Target, an IrrE N-terminal-like domain-containing protein from Bacteroidales (possibly a single domain of it): MKIKWFESFPENPTNPARTDMQNGVIEINRQAYNLLPSHTKQFVIHHEMGHFVLKTLDECKADDYALSQMALKTKYSLRNHIDSVYLLARDDVKRKYHALMSVLTVMANLGDKEAIKLLQNR

Starting minibinder, 67 residues: QYLYSRREREREREERGGFSPEELEELERLLRKIVSRLGSIEEKAKKENPKKYAEQVLKALRFRNAQ

In silico complex, binder last:
Amino acid sequence: MKIKWFESFPENPTNPARTDMQNGVIEINRQAYNLLPSHTKQFVIHHEMGHFVLKTLDECKADDYALSQMALKTKYSLRNHIDSVYLLARDDVKRKYHALMSVLTVMANLGDKEAIKLLQNR
Amino acid sequence: QYLYSRREREREREERGGFSPEELEELERLLRKIVSRLGSIEEKAKKENPKKYAEQVLKALRFRNAQ
């Protein structure tokens, strides 16, 4: 996997990154990417890696991949994951809902009784 | 052009992912509940056993993706 920097994406100027799955390249839009909070910059890289590693176009699966990789980092948090998805997903409600359910499932696995109740009652 | 308005609007909503105004309000309430509890739960789990914390994250995500 290579990382390639572009000054901007003319057709998608607000998109911070994209994956060329055939060539194994993560392409970064410097102008958009550099505006992101540090934790969201890290999320974006892992999200795009998820498309390549999982061979998927599914945004929710790529988001879950990013969470799985970021959970290994001491400074990244489940709150950072929610904040990053909310910042990037714009009006993609399915993606936002999926991120909340992923975090809720983690909280339930950690033993939070309110999380368990919310998953059962949905 | 509105002859099939109800069926057509229901089909369009389903194609958009099916989120109604009521579901969007529920999403917001869910977000607030998660955020209010999340910091203490995560911080405690990481402090007690960071390896187990990471395993529980991976387990949760594998379970959801298998569905």

The site was largely helical. Binder helix 2 lay along a hydrophobic target surface that included Tyr97, Leu100 and Met107, and the following loop reached the target's acidic Asp112 and Glu114. Helix 3 met the target near Leu78 and Leu110, while helix 4 covered Ala71, Val106 and their neighbours. All structures were computed, and every binding outcome is a prediction from a modelled interface, not a measurement.

## Variant 1: K46R

Swapped into the starting design, K46R was not predicted to alter binding. Lysine and arginine at this helix 3 position both hydrogen-bonded to the backbone of target Tyr76, suggesting that either long, basic side chain could serve. The pose shifted, and the edit was not kept.

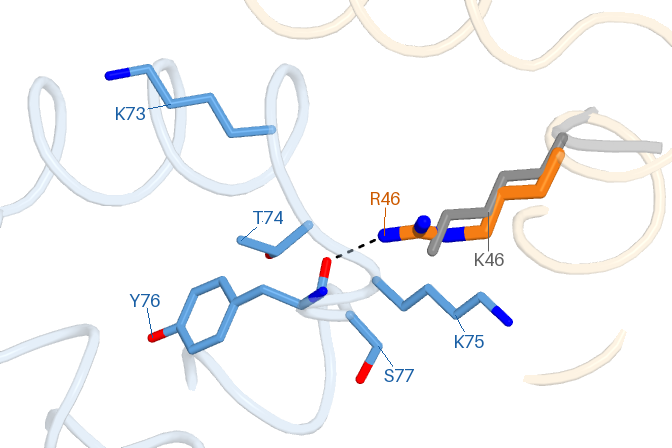
K46R beside target Thr74, Tyr76 and Ser77, with the old side chain in gray, the new one in orange and target residues in blue. The close-ups each come from a single predicted structure, whose polar contacts are dashed; the text goes by what most predictions agree on, which may be fewer bonds.

## Variant 2: L30N

L30N gave a worse predicted binder and was dropped. In helix 2, Leu30 had rested against target Leu100, whereas Asn30 met Leu118 in a shifted pose. Binder Ile34 also lost Leu100. A polar amide may have been a poor match for this leucine-rich surface.

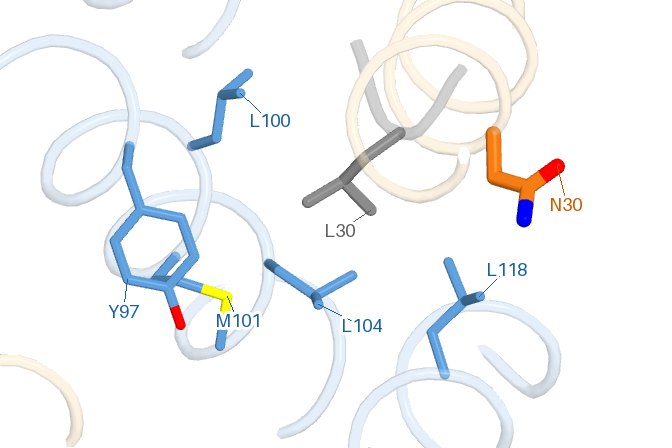
L30N with target Tyr97, Leu100, Met101, Leu104 and Leu118.

## Variant 3: L24D

Against the target, L24D made for essentially unchanged predicted binding and was not kept. Leu24 in helix 2 had packed against target Val93, which Asp24 only grazed after the pose moved. That hydrophobic contact apparently contributed little.

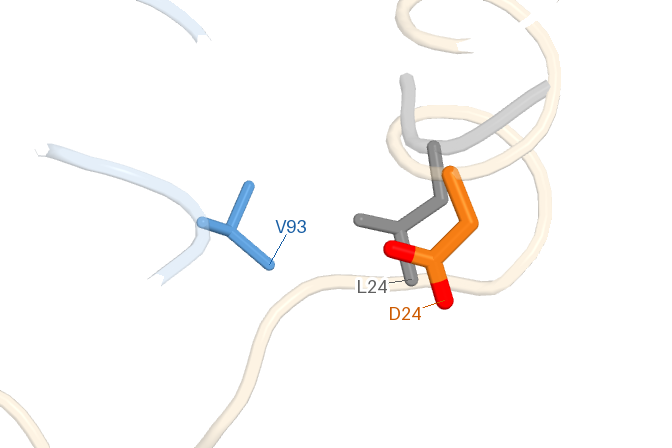
L24D beside target Val93.

## Variant 4: L30M

With L30M, predicted binding deteriorated, and the edit was discarded. Like asparagine, methionine traded target Leu100 for Leu118. Because methionine is nonpolar, hydrophobicity alone seemed insufficient here, and leucine's shape may have mattered.

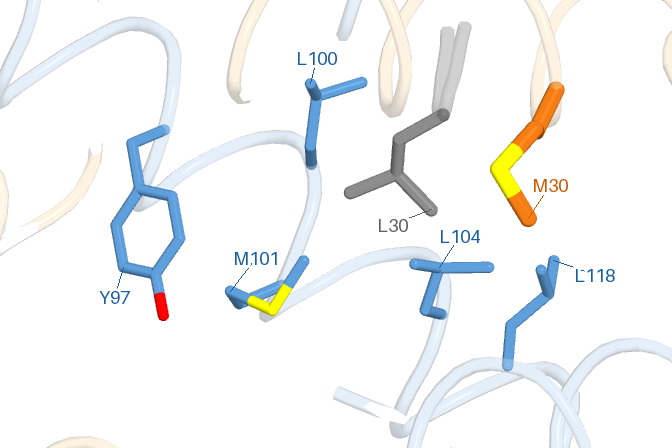
L30M with target Tyr97, Leu100, Met101, Leu104 and Leu118.

## Variant 5: L27I/L30A

When the binder took on L27I/L30A, its modelled engagement was severely impaired. Leu27 in helix 2 had touched target Lys96, Tyr97 and Leu100, but Ile27 retained only Tyr97. Ala30 met Leu118 instead of Leu100, and binder Ile34 also left Leu100. Thinner packing around that target leucine was a plausible cause, although neither edit was tested alone. Both were dropped.

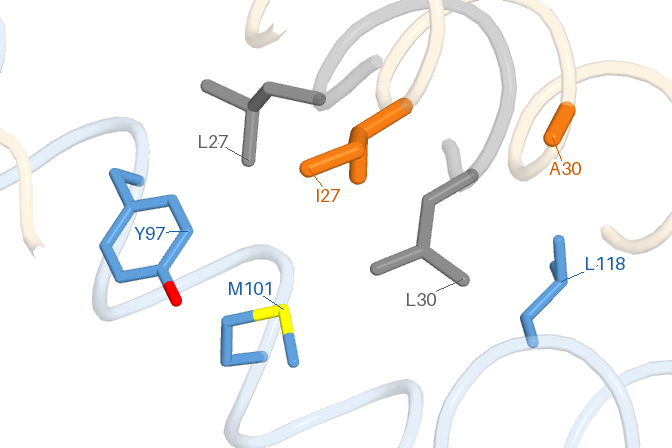
L27I/L30A near target Tyr97, Met101 and Leu118, with the old binder laid onto the new pose.

## Variant 6: I41L

For the I41L variant, the interface was predicted to bind better. Leu41 in helix 3 kept isoleucine's contacts with target Leu110 and Asp112 and added Met107. Moving the side-chain branch farther from the backbone may have eased the fit against these residues. This became the best design so far.

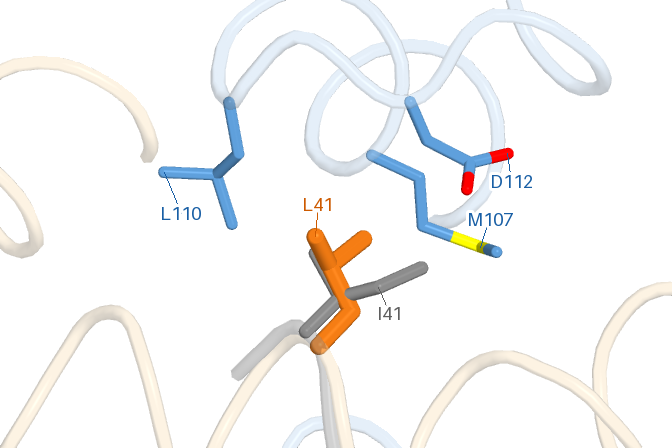
I41L with target Met107, Leu110 and Asp112.

## Variant 7: L41I/E42D

Introduced into the best design so far, L41I/E42D impaired predicted binding and was rejected. Ile41 lost target Met107 and Leu110 and scarcely reached Asp112. The shorter Asp42 kept glutamate's packing and backbone hydrogen bond with target Leu78 but lost Ser77. Undoing the previous gain probably contributed, leaving the effect of E42D uncertain.

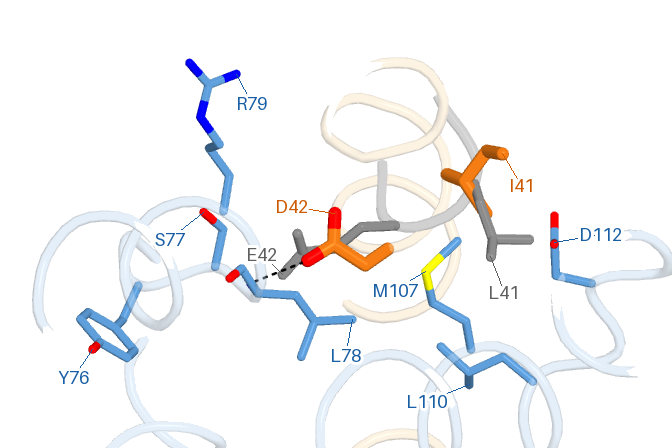
L41I/E42D with target Ser77, Leu78, Met107, Leu110 and Asp112.

## Variant 8: L3N/L38Q

L3N/L38Q gave a better predicted binder, and both edits were carried forward. Position 3 in helix 1 had no lasting target contact before or after. In the loop after helix 2, Leu38 had touched target Leu78, Arg79, Val103 and Met107, yet Gln38 held none of them.

The pose shifted, bringing binder Phe19 onto target Tyr97 and binder Leu24 onto Lys96 and Tyr97. This repositioning may have helped, but neither edit could be credited alone. Binder Leu30 also left target Leu100, so that contact was not needed in every pose.

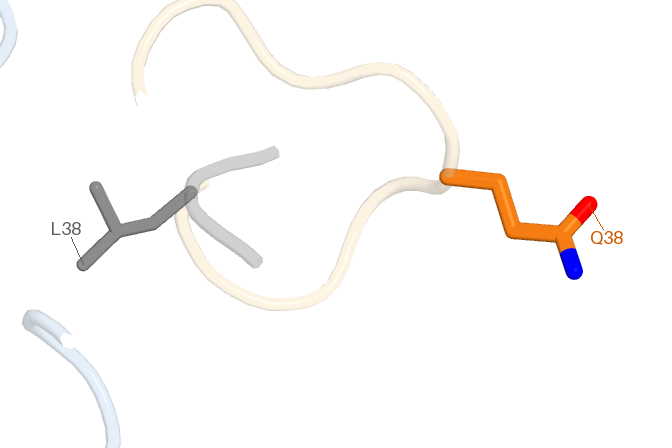
L38Q, with the old binder laid onto the new pose and no target residue close enough to draw.

## Variant 9: R64P

R64P made for a binder of about the same predicted strength and was not kept. Arg64, near the end of helix 4, had hydrogen-bonded to target His98 and packed against His98, Met101 and Thr105. Proline gave up all of this, and binder Asn65 lost its hydrogen bond to target Asp64. The contacts did not explain the tolerance.

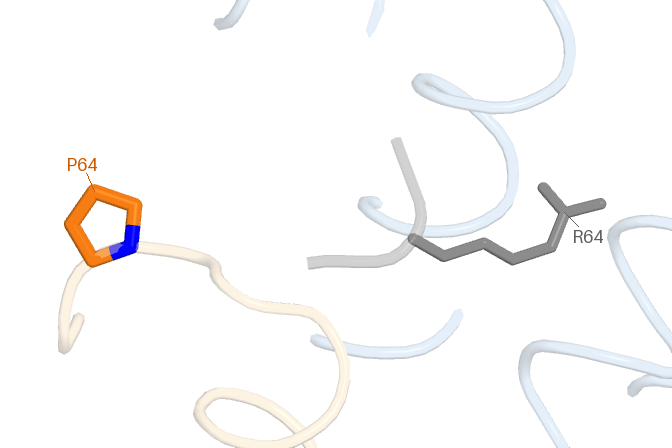
R64P, with the old binder superposed on the new pose and no target residue within drawing range.

## Variant 10: R11Y/A66L

With R11Y/A66L, predicted binding held steady. Neither position 11 in helix 1 nor position 66 in helix 4 engaged the target consistently, before or after, so the added hydrophobic surface apparently found no partner. Neither edit was retained.

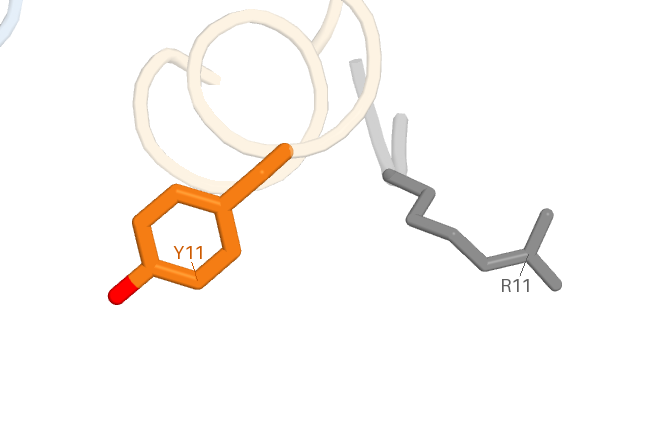
R11Y, with the old binder laid onto the new pose and no target residue near enough to show.

## Variant 11: L41V

When the binder took on L41V, its modelled engagement was preserved. Leu41 by now touched target Leu110, Gly111 and Asp112, and Val41 exchanged Gly111 for Met107. Valine branches near the backbone as isoleucine does, so branching alone was unlikely to explain isoleucine's earlier disadvantage. Leu41 stayed.

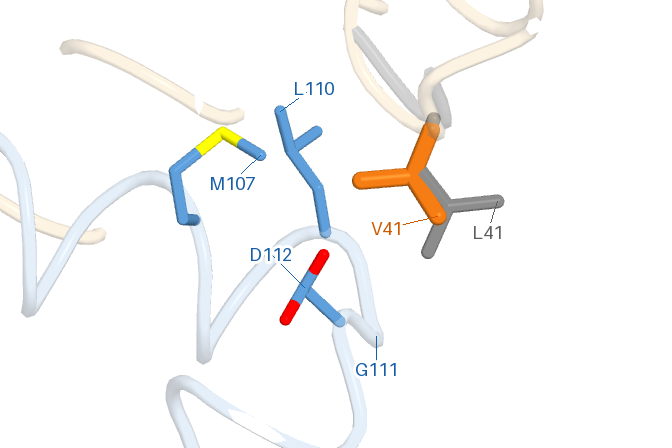
L41V with target Met107, Leu110, Gly111 and Asp112.

## Variant 12: R11Y

For R11Y alone, the interface was predicted to bind no differently. Tyrosine, like arginine, formed no stable target contact, consistent with this part of helix 1 lying outside the interface. The edit was set aside.

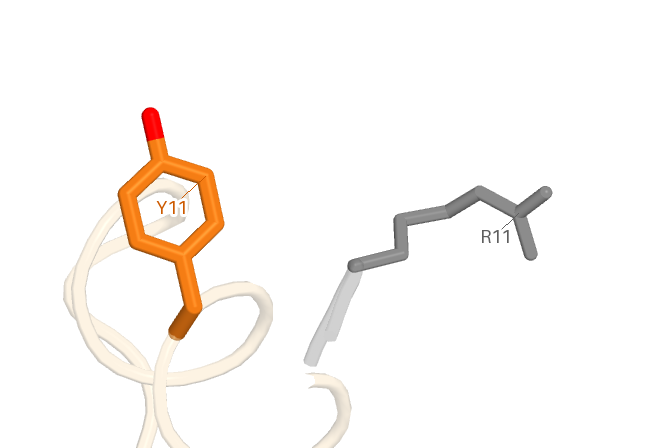
R11Y, with the old binder overlaid on the new pose and no target residue close enough to draw.

## Variant 13: G18V/Q56K

Swapped into the best design so far, G18V/Q56K did not appreciably alter predicted binding and was not kept. Loop position 18 still lacked a persistent target contact. In helix 4, Lys56 stayed against target Leu110 but lost the backbone hydrogen bond to Asn109, which therefore seemed dispensable.

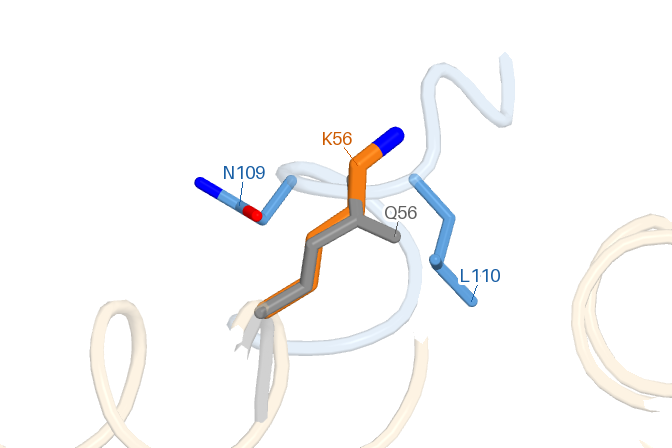
Q56K beside target Asn109 and Leu110.

## Variant 14: L41V/Q56N

L41V/Q56N brought no real change in predicted binding and was not adopted. Val41 again met target Met107, Leu110 and Asp112, while the shorter Asn56 only brushed Asn109 and Leu110. Since L41V alone had been neutral, the Gln56 side chain probably contributed little.

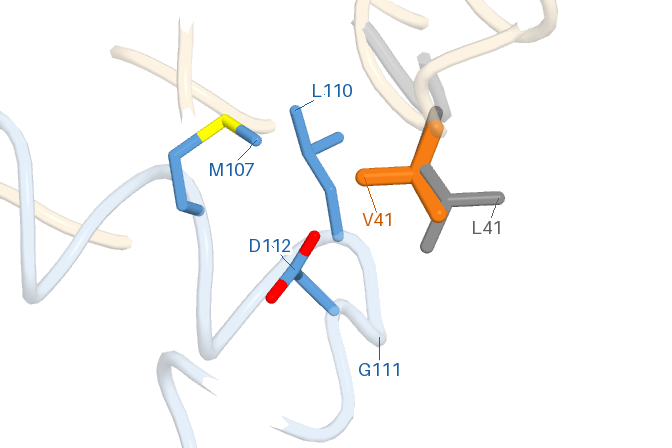
L41V near target Met107, Leu110, Gly111 and Asp112.

## Variant 15: R37K

Against the target, R37K made for a binder of unchanged predicted strength. Lysine at this loop position reproduced arginine's salt bridges to target Asp112 and Glu114, suggesting that either positive group suited the acidic pair. Arg37 remained.

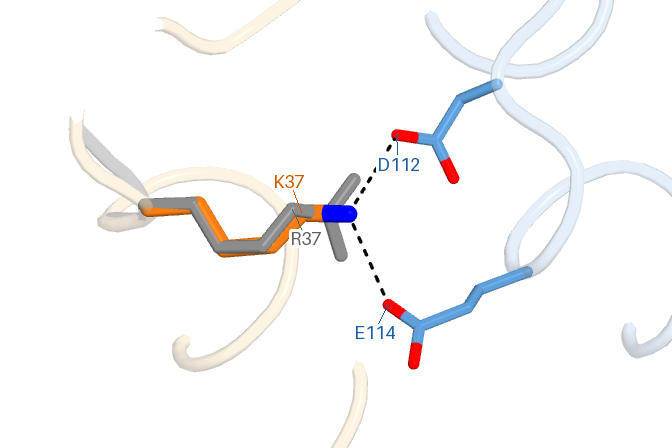
R37K with target Asp112 and Glu114.

## Variant 16: R37I/Q56A

With R37I/Q56A, predicted binding deteriorated sharply, and the pair was rejected. Ile37 replaced the salt bridges with packing against target Met107, Glu114 and Ala115, whereas Ala56 kept the backbone hydrogen bond to Asn109 and the contact with Leu110. The pose shifted, and binder Phe19 and Leu24 left target Tyr97. Loss of the positive charge was the likelier cause, though R37I was never tested alone.

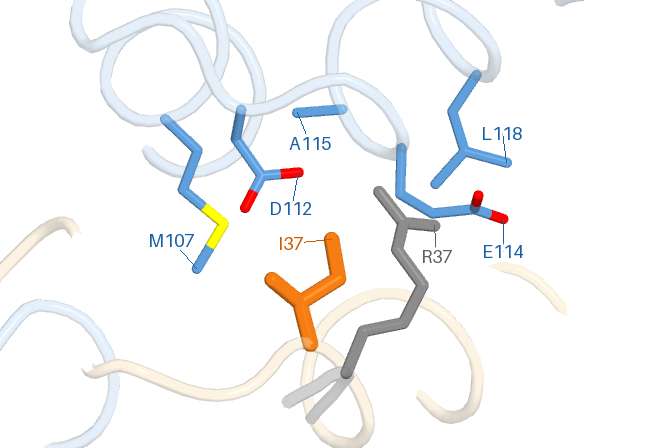
R37I near target Met107, Asp112, Glu114 and Ala115, with the old binder laid onto the new pose.

## The resulting design

The best design overall was variant 8, which carried L3N/L38Q/I41L. It was predicted to bind far better than the start, with a confidently modelled interface.

Final sequence: QYNYSRREREREREERGGFSPEELEELERLLRKIVSRQGSLEEKAKKENPKKYAEQVLKALRFRNAQ

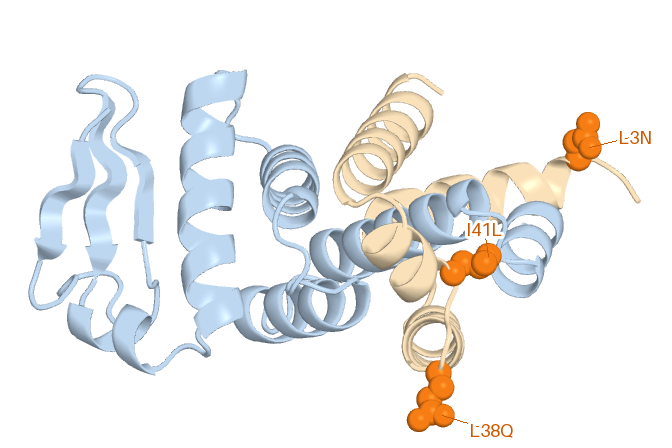
The final complex, with the target in pale blue, the binder in pale orange and side chains that differ from the start as orange spheres.

The predictions favored a nonpolar face on binder helix 2, with Leu27, Leu30, Leu31 and Ile34 covering target Tyr97, Leu100, Met107 and Leu118. Beyond it, they favored arginine or lysine at binder position 37, facing target Asp112 and Glu114, and leucine at 41 against target Leu110, with valine also tolerated in the final design. Binder Glu42 and a basic residue at 46 supplied hydrogen bonds to the target backbone. Asn3 and Gln38 were supported only as a pair.

In helix 4, binder Tyr53, Val57 and Leu61 provided packing that was never varied, while positions 56 and 64 appeared permissive. The predictions argued against asparagine or methionine at 30 and against L27I/L30A, L41I/E42D and R37I/Q56A. By inference, they favored keeping close-fitting leucines on the target's hydrophobic surface and a positive charge beside its acidic pair.